Editing a minibinder against a DUF2200 protein

Our target is a DUF2200 domain-containing protein from Lactobacillales.

Its sequence, which may be just one domain of the protein: MKEEVDEIICWLTGYSQTELEYQLQKQVTFEQFFAEAPVPNPSRSLITGVVCGVRVEDIEDNLMKEIRYLDKMIDELAKGKKMEKILRS

The starting design, an 87-residue minibinder: GKNPYSMSRFLFKLKRPVTKEEIVEFFRKQGFSVSDNEVSLNNEDGIASVFVPVDSEEAEKISEEDFERKLDEKFGLIGGLYLLRLR

Co-folded model of the target and the binder:
């Protein structure tokens, strides 16, 4: 569970596992977390669909879109989608 | 100012199928303001996989250890509870 979620986060942001743990320990805001992401994954734009009642590809606010990319991927994990399908390429 | 994007995320697996209503009732009893449409649930092979985003201020008020114990006693937890916190 945690290992898979961490893999999703690292794919999305370019954080290493150590960098991710440091950011979580600091209790940073979502804004800071995504602003400090070393290598935002360009394939995240392939993430589409609905999560939390909103269609991700239609979101205009940049920070909310990043948060919803993460939420969409976690939703897919919870619904049993295979990791190789969650991590778009 | 307030950060309206501050949410925490519960992820866990249970040893038996459940309904969204059962999950919502459990979370509300623990003080969370959640609704059915905020619960992601998959009931496959006798196992429930559950994802619930919650308000971070509400999540700060609970002991993760106590919540995990109650979840396990009520439903049968597989492995551990995962709570992702960002502010």
């Amino acid at each position: 569970m945690k290992e898979e979620v961490d893999e999703i986060i690292c794919w999305l942001t370019g954080y290493s596992q150590t960098e991710l743990e440091y950011q979580l320990q600091k209790q940073v805001t979502f804004e800071q977390f995504f602003a400090e992401a070393p290598v935002p994954n360009p394939s995240r734009s392939l993430i589409t669909g609905v999560v939390c009642g909103v269609r991700v590809e239609d979101i205009e606010d940049n920070l909310m879109k990043e948060i919803r990319y993460l939420d969409k991927m976690i939703d897919e994990l919870a619904k049993g989608k295979k990791m190789e399908k969650i991590l778009r390429s | 100012g307030k950060n309206p994007y501050s949410m925490s995320r519960f992820l866990f697996k249970l040893k038996r199928p459940v309904t969204k209503e059962e999950i919502v009732e459990f979370f509300r009893k623990q003080g969370f303001s959640v609704s059915d449409n905020e619960v992601s649930l998959n009931n496959e092979d006798g196992i429930a996989s559950v994802f619930v985003p919650v308000d971070s201020e509400e999540a700060e008020k609970i002991s993760e250890e106590d919540f995990e114990r109650k979840l396990d006693e009520k439903f049968g937890l597989i492995g551990g509870l995962y709570l992702l916190r960002l502010r």

All structures and outcomes here are computed predictions, untested by experiment.

We begin with Lys13Tyr, and predicted affinity falls relative to the starting design. The lysine, on the binder's first strand, rests against target Met1, and so does the tyrosine. Elsewhere, binder Ser49 gains a hydrogen bond to the backbone of target Ala78, but binder Leu11 and Arg87 stop packing against target Ile74 and Gln27, respectively. Those losses may outweigh the gain. The starting design remains the template, meaning the best design so far, on which each new variant is built and against which it is judged.

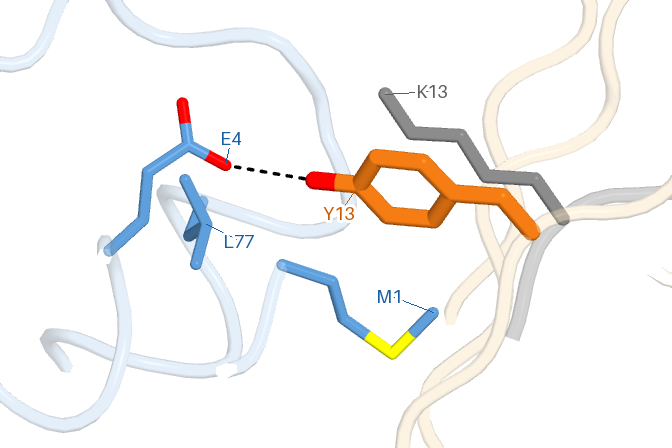
Lys13Tyr with target Met1, Glu4 and Leu77, showing the old side chain in gray, the new one in orange and target residues in blue. Throughout, dashed lines are the polar contacts of just the one model drawn; the text follows the consensus of the predictions, so the two can differ.

Phe51Ser, on the third strand, gives a poorer predicted binder. The phenylalanine lies against Ile74 and Asp75 on a target helix. Serine is probably too small to cover that surface, although this variant cannot be placed reliably enough for us to read its contacts.

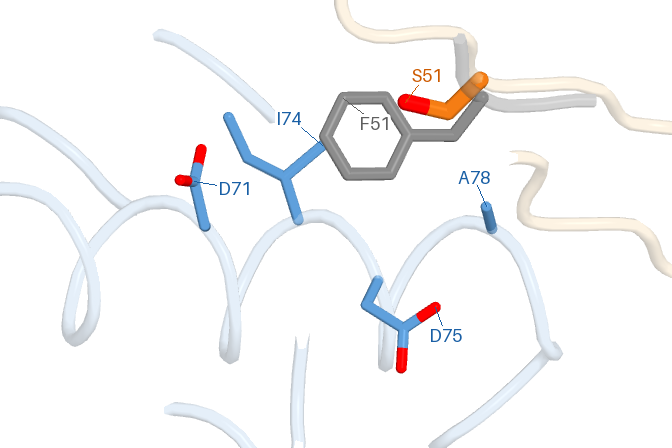
Phe51Ser with target Asp71, Ile74, Asp75 and Ala78.

With Arg9Gly, predicted affinity falls sharply. The arginine reaches from the first strand to touch target Phe30 and form a salt bridge with target Asp71, despite the nearby positive charge of target Arg68. Glycine removes the whole side chain and may also loosen the strand. Again, the variant's position on the target is uncertain.

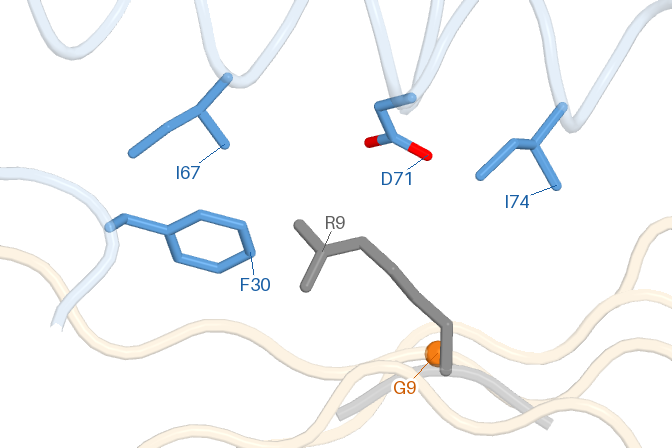
Arg9Gly with target Phe30, Ile67, Asp71 and Ile74.

Next, Asn3Ser leaves predicted affinity about the same. Neither side chain at this loop position keeps a steady contact with the target. Binder Tyr5 picks up target Asp61, while binder Arg87 loses its packing against target Gln27. We keep the asparagine.

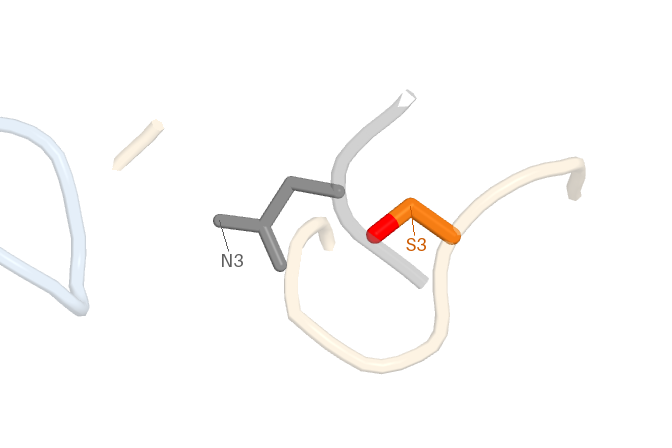
Asn3Ser, with the old binder laid onto the new pose and no target residue close enough to draw.

Now take Leu86Phe. This variant is a far better predicted binder. The leucine, in a loop at the binder's C-terminal end, sits against a hydrophobic patch made of target Leu24, Phe30 and Phe33. Phenylalanine has the same partners, so the likely advantage is fit: a larger, flat ring can cover more of the patch and pack well with its aromatic residues.

Elsewhere, binder Tyr82 and Arg85 gain packing against target Asp6 and Gln27, respectively. Binder Tyr5 leaves target Ile67, and binder Asn42 loses its hydrogen bond to the backbone of target Lys79. This variant becomes the template.

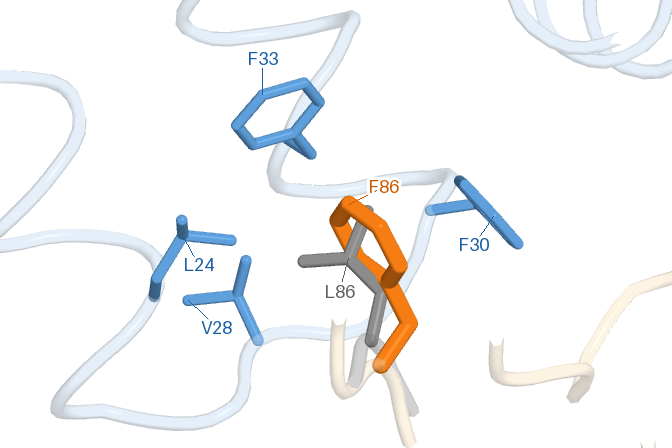
Leu86Phe with target Leu24, Val28, Phe30 and Phe33.

Asp36Lys makes little difference to the modelled interface. The edit reverses a charge, but neither residue at this loop position steadily touches the target, which probably explains the tolerance. The template is unchanged.

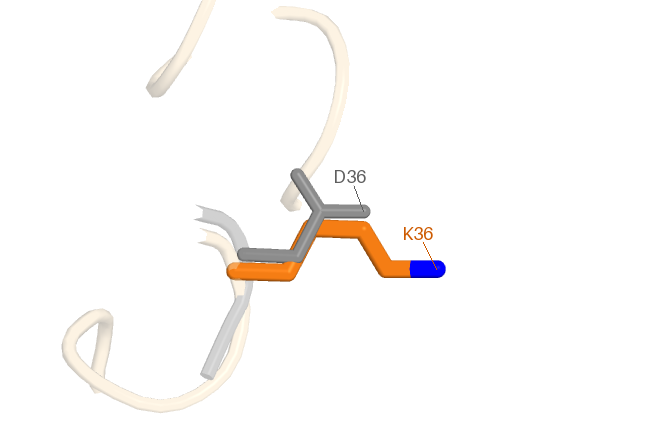
Asp36Lys, with no target residue near enough to be shown.

With Tyr82Glu, on the fourth strand, the modelled interface deteriorates badly. The tyrosine lies across target Lys2, Val5 and Asp6, and hydrogen-bonds to that aspartate. Glutamate still touches Lys2 and makes a hydrogen bond to its backbone, but gives up the rest. Binder Leu84 also loses target Leu24, and binder Arg85 loses target Gln27. Plausibly we pay both for removing the ring and for bringing a negative charge near target Asp6.

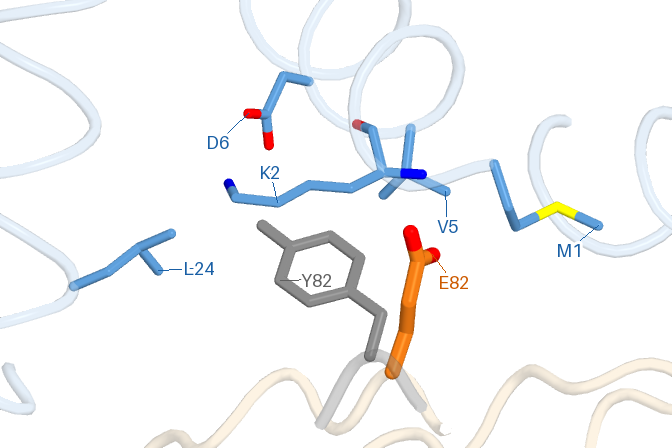
Tyr82Glu with target Met1, Lys2, Val5, Asp6 and Leu24.

Glu60Asp lowers predicted affinity. The glutamate, in the binder's second helix, only grazes target Gln27, and the shorter aspartate has no steady contact. That glutamine loses binder Arg85 but gains a hydrogen bond from binder Arg87, while binder Tyr5 returns to target Ile67. These mixed changes do not explain the decline.

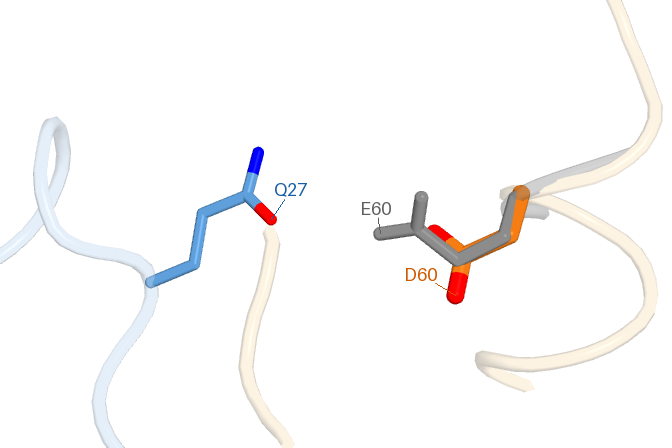
Glu60Asp with target Gln27.

On the second strand, Asn42Glu yields a poorer predicted binder. Both side chains lean on target Lys79, but no salt bridge appears with glutamate, and binder Tyr82 loses its packing against target Asp6. Putting an acid beside a lysine does not guarantee a useful pairing.

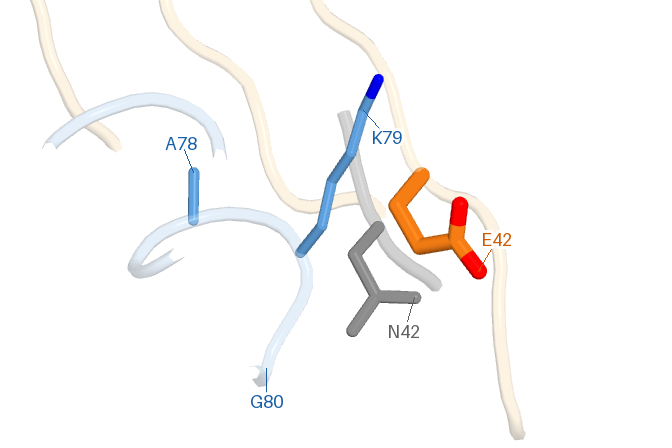
Asn42Glu with target Ala78, Lys79 and Gly80.

We return to the third strand with Phe51Tyr, and the modelled interface deteriorates. In this template, the phenylalanine touches target Asp71, Ile74 and Asp75. Tyrosine keeps Ile74 and forms a hydrogen bond to Asp71, but no longer packs against either aspartate. The new bond may not repay the lost packing and the cost of taking a hydroxyl out of water. Together with the serine result, this suggests a preference for a large nonpolar side chain.

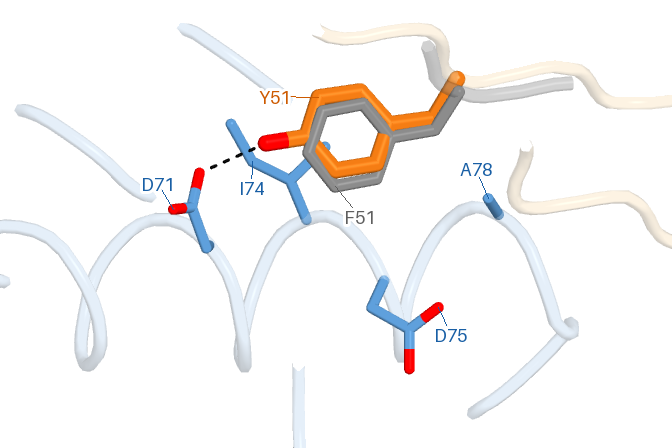
Phe51Tyr with target Asp71, Ile74, Asp75 and Ala78.

The Arg9Ala variant is a far poorer predicted binder. Alanine loses both the salt bridge to target Asp71 and the contact with target Phe30. Binder Met7 now reaches that ring, while binder Arg85 slips off target Gln27. Since alanine is much less flexible than glycine, the common problem seems to be the missing side chain, though we cannot tell from these variants whether its bulk or its charge matters.

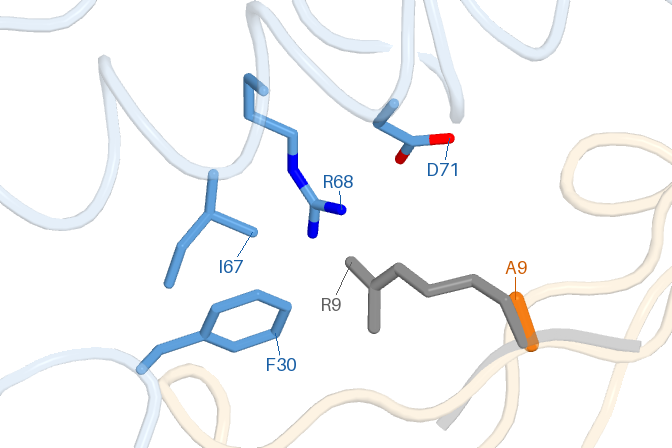
Arg9Ala with target Phe30, Ile67, Arg68 and Asp71.

After Pro4Gln, predicted affinity falls. Either residue in this N-terminal loop touches target Met64. Binder Asn42 regains its hydrogen bond to the backbone of target Lys79, and binder Arg85 loses target Gln27. The contacts offer no clear explanation; perhaps proline's rigidity helps hold the loop in shape.

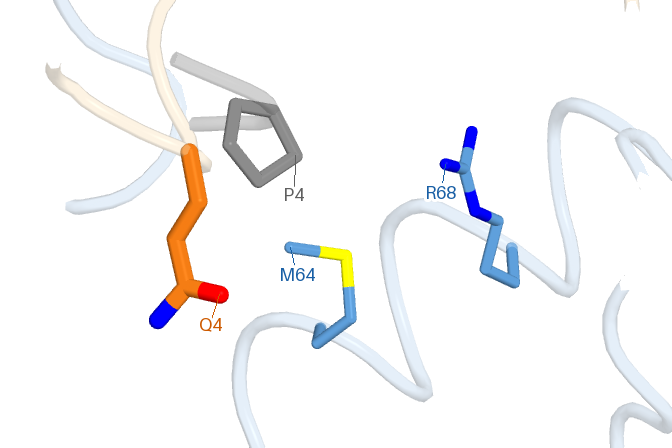
Pro4Gln with target Met64 and Arg68.

With Pro53Ile, predicted affinity rises. This proline, on the third strand, only brushes target Cys52. Isoleucine packs against target Asp71, and binder Asn37 now makes contact with that cysteine. Isoleucine also suits a strand, and restores the backbone NH that proline lacks, so a more regular strand may contribute alongside the added packing. The template now carries both Pro53Ile and Leu86Phe.

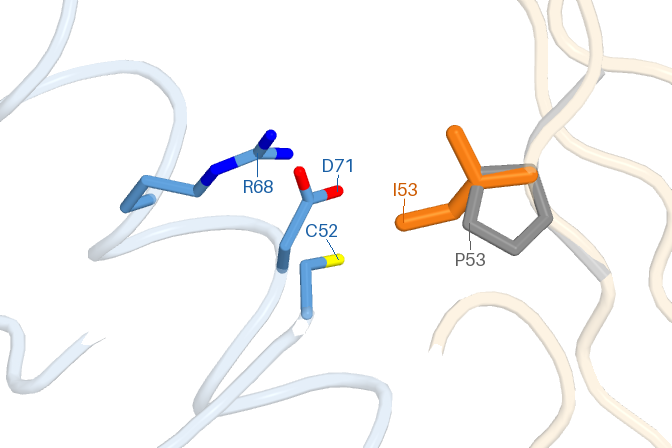
Pro53Ile with target Cys52, Arg68 and Asp71.

Tyr82Asp produces a much poorer predicted binder. Like glutamate, aspartate touches target Lys2 and hydrogen-bonds to its backbone, but abandons target Val5 and Asp6. This time nothing is lost elsewhere, which strengthens the inference that the damage is local: a small acid is a poor substitute for the aromatic ring.

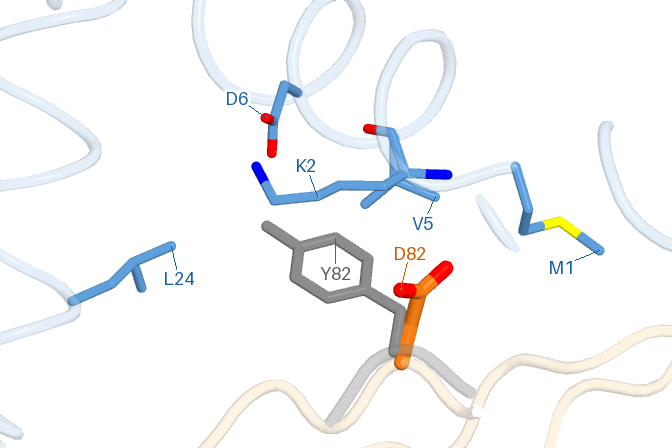
Tyr82Asp with target Met1, Lys2, Val5, Asp6 and Leu24.

For Asn42Val, predicted affinity holds roughly level. Valine rests on target Lys79, as asparagine does. Binder Tyr82 gains contact with target Met1 and loses its hydrogen bond to target Asp6, hinting that the ring's packing matters more than that bond. The edit is not carried forward.

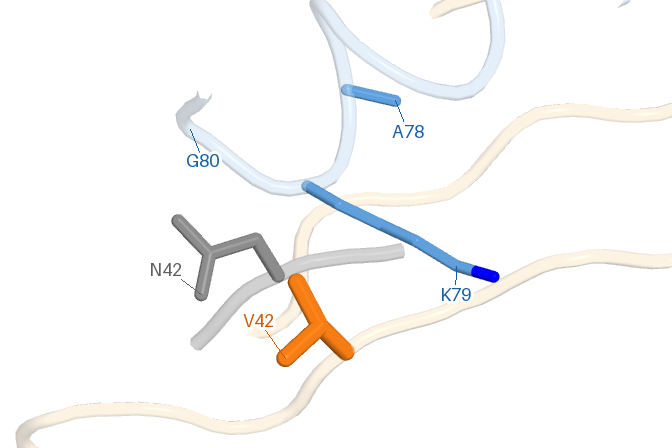
Asn42Val with target Ala78, Lys79 and Gly80.

Asn42His also gives a comparable predicted binder, and the template stays as it is. Histidine preserves the contact with target Lys79. Since both a branched side chain and a ring are tolerated, glutamate's trouble may be its negative charge, perhaps because target Asp75 lies in the same region.

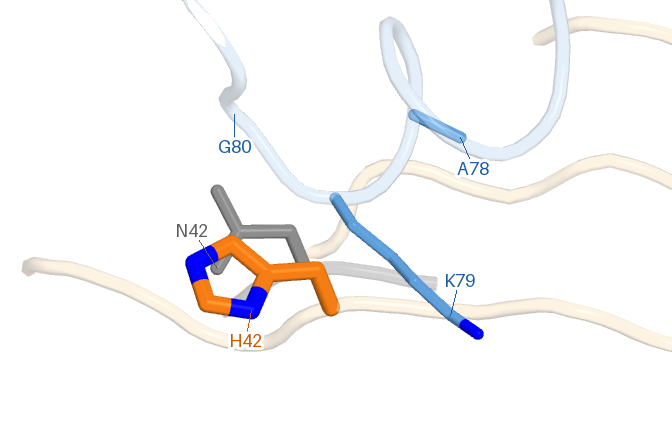
Asn42His with target Ala78, Lys79 and Gly80.

Back on the first strand, Leu11Phe leaves predicted affinity essentially unchanged. Leucine touches target Met1 and Ile74; phenylalanine keeps these and adds target Val5, Leu77 and Ala78. The contacts do not tell us why this wider reach brings no benefit. We retain leucine.

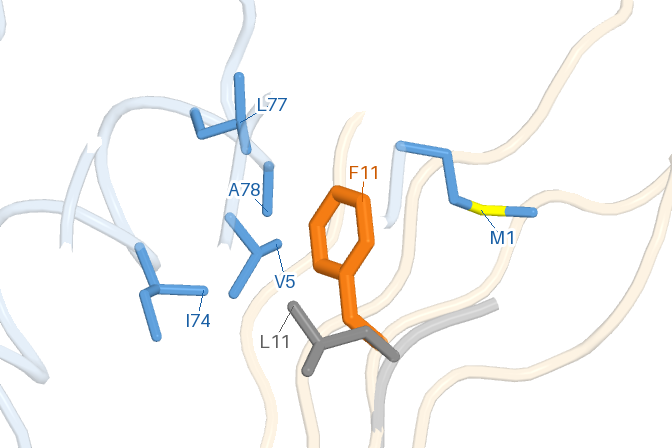
Leu11Phe with target Met1, Val5, Ile74, Leu77 and Ala78.

With Arg9Leu, the modelled interface is about as good as the template's. The salt bridge and the contact with target Phe30 disappear, and leucine only skims target Leu70, Asp71 and Ile74. Binder Met7 gains target Ile67, while binder Pro4 and Leu84 lose target Met64 and Ile9, respectively.

So the salt bridge appears dispensable here. Leucine may supply bulk and strand stability that glycine and alanine lack, while avoiding repulsion from target Arg68. However, those smaller residues were tried without binder Ile53, so the comparison is imperfect. Arginine stays.

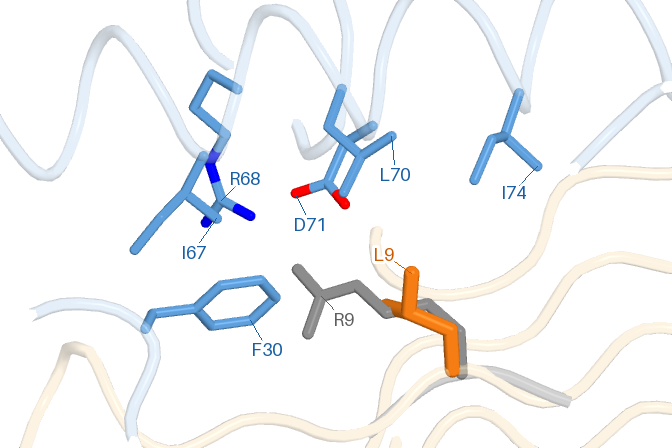
Arg9Leu with target Phe30, Ile67, Arg68, Leu70, Asp71 and Ile74.

The best design overall is Pro53Ile/Leu86Phe, a far better predicted binder than the starting design, with a confidently modelled interface.

Its sequence is: GKNPYSMSRFLFKLKRPVTKEEIVEFFRKQGFSVSDNEVSLNNEDGIASVFVIVDSEEAEKISEEDFERKLDEKFGLIGGLYLLRFR

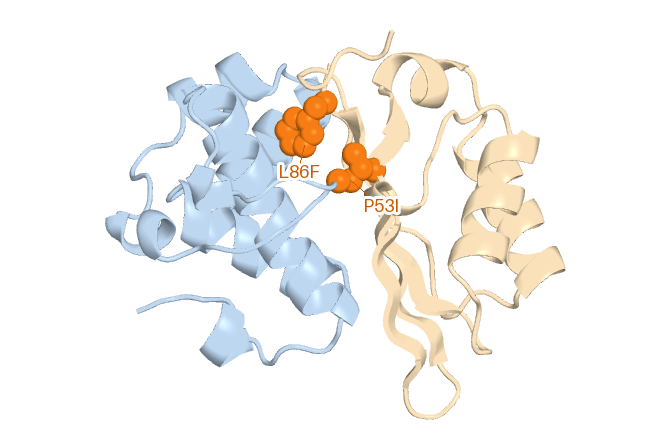
The whole final complex, with the target in pale blue, the binder in pale orange and the side chains changed by Pro53Ile/Leu86Phe as orange spheres.

What, then, does this target want from a binder? The predictions favor well-placed aromatic rings: phenylalanine at binder position 86 against target Leu24, Phe30 and Phe33; tyrosine at 82 across target Lys2, Val5 and Asp6; and phenylalanine at 51 over target Ile74 and the neighboring aspartates. They also favor isoleucine over proline at strand position 53, and a substantial side chain, arginine or leucine, at 9. Binder position 11 accepts leucine or phenylalanine, and 42 accepts asparagine, valine or histidine.

On the binder, the predictions argue against acids at 82, glutamate at 42, glycine or alanine at 9, and serine or tyrosine at 51. For less clear reasons, they prefer Pro4, Lys13 and Glu60 to the replacements tried. Above all, they favor keeping the target's hydrophobic surfaces snugly covered, and disfavor trading packing away for a new hydrogen bond.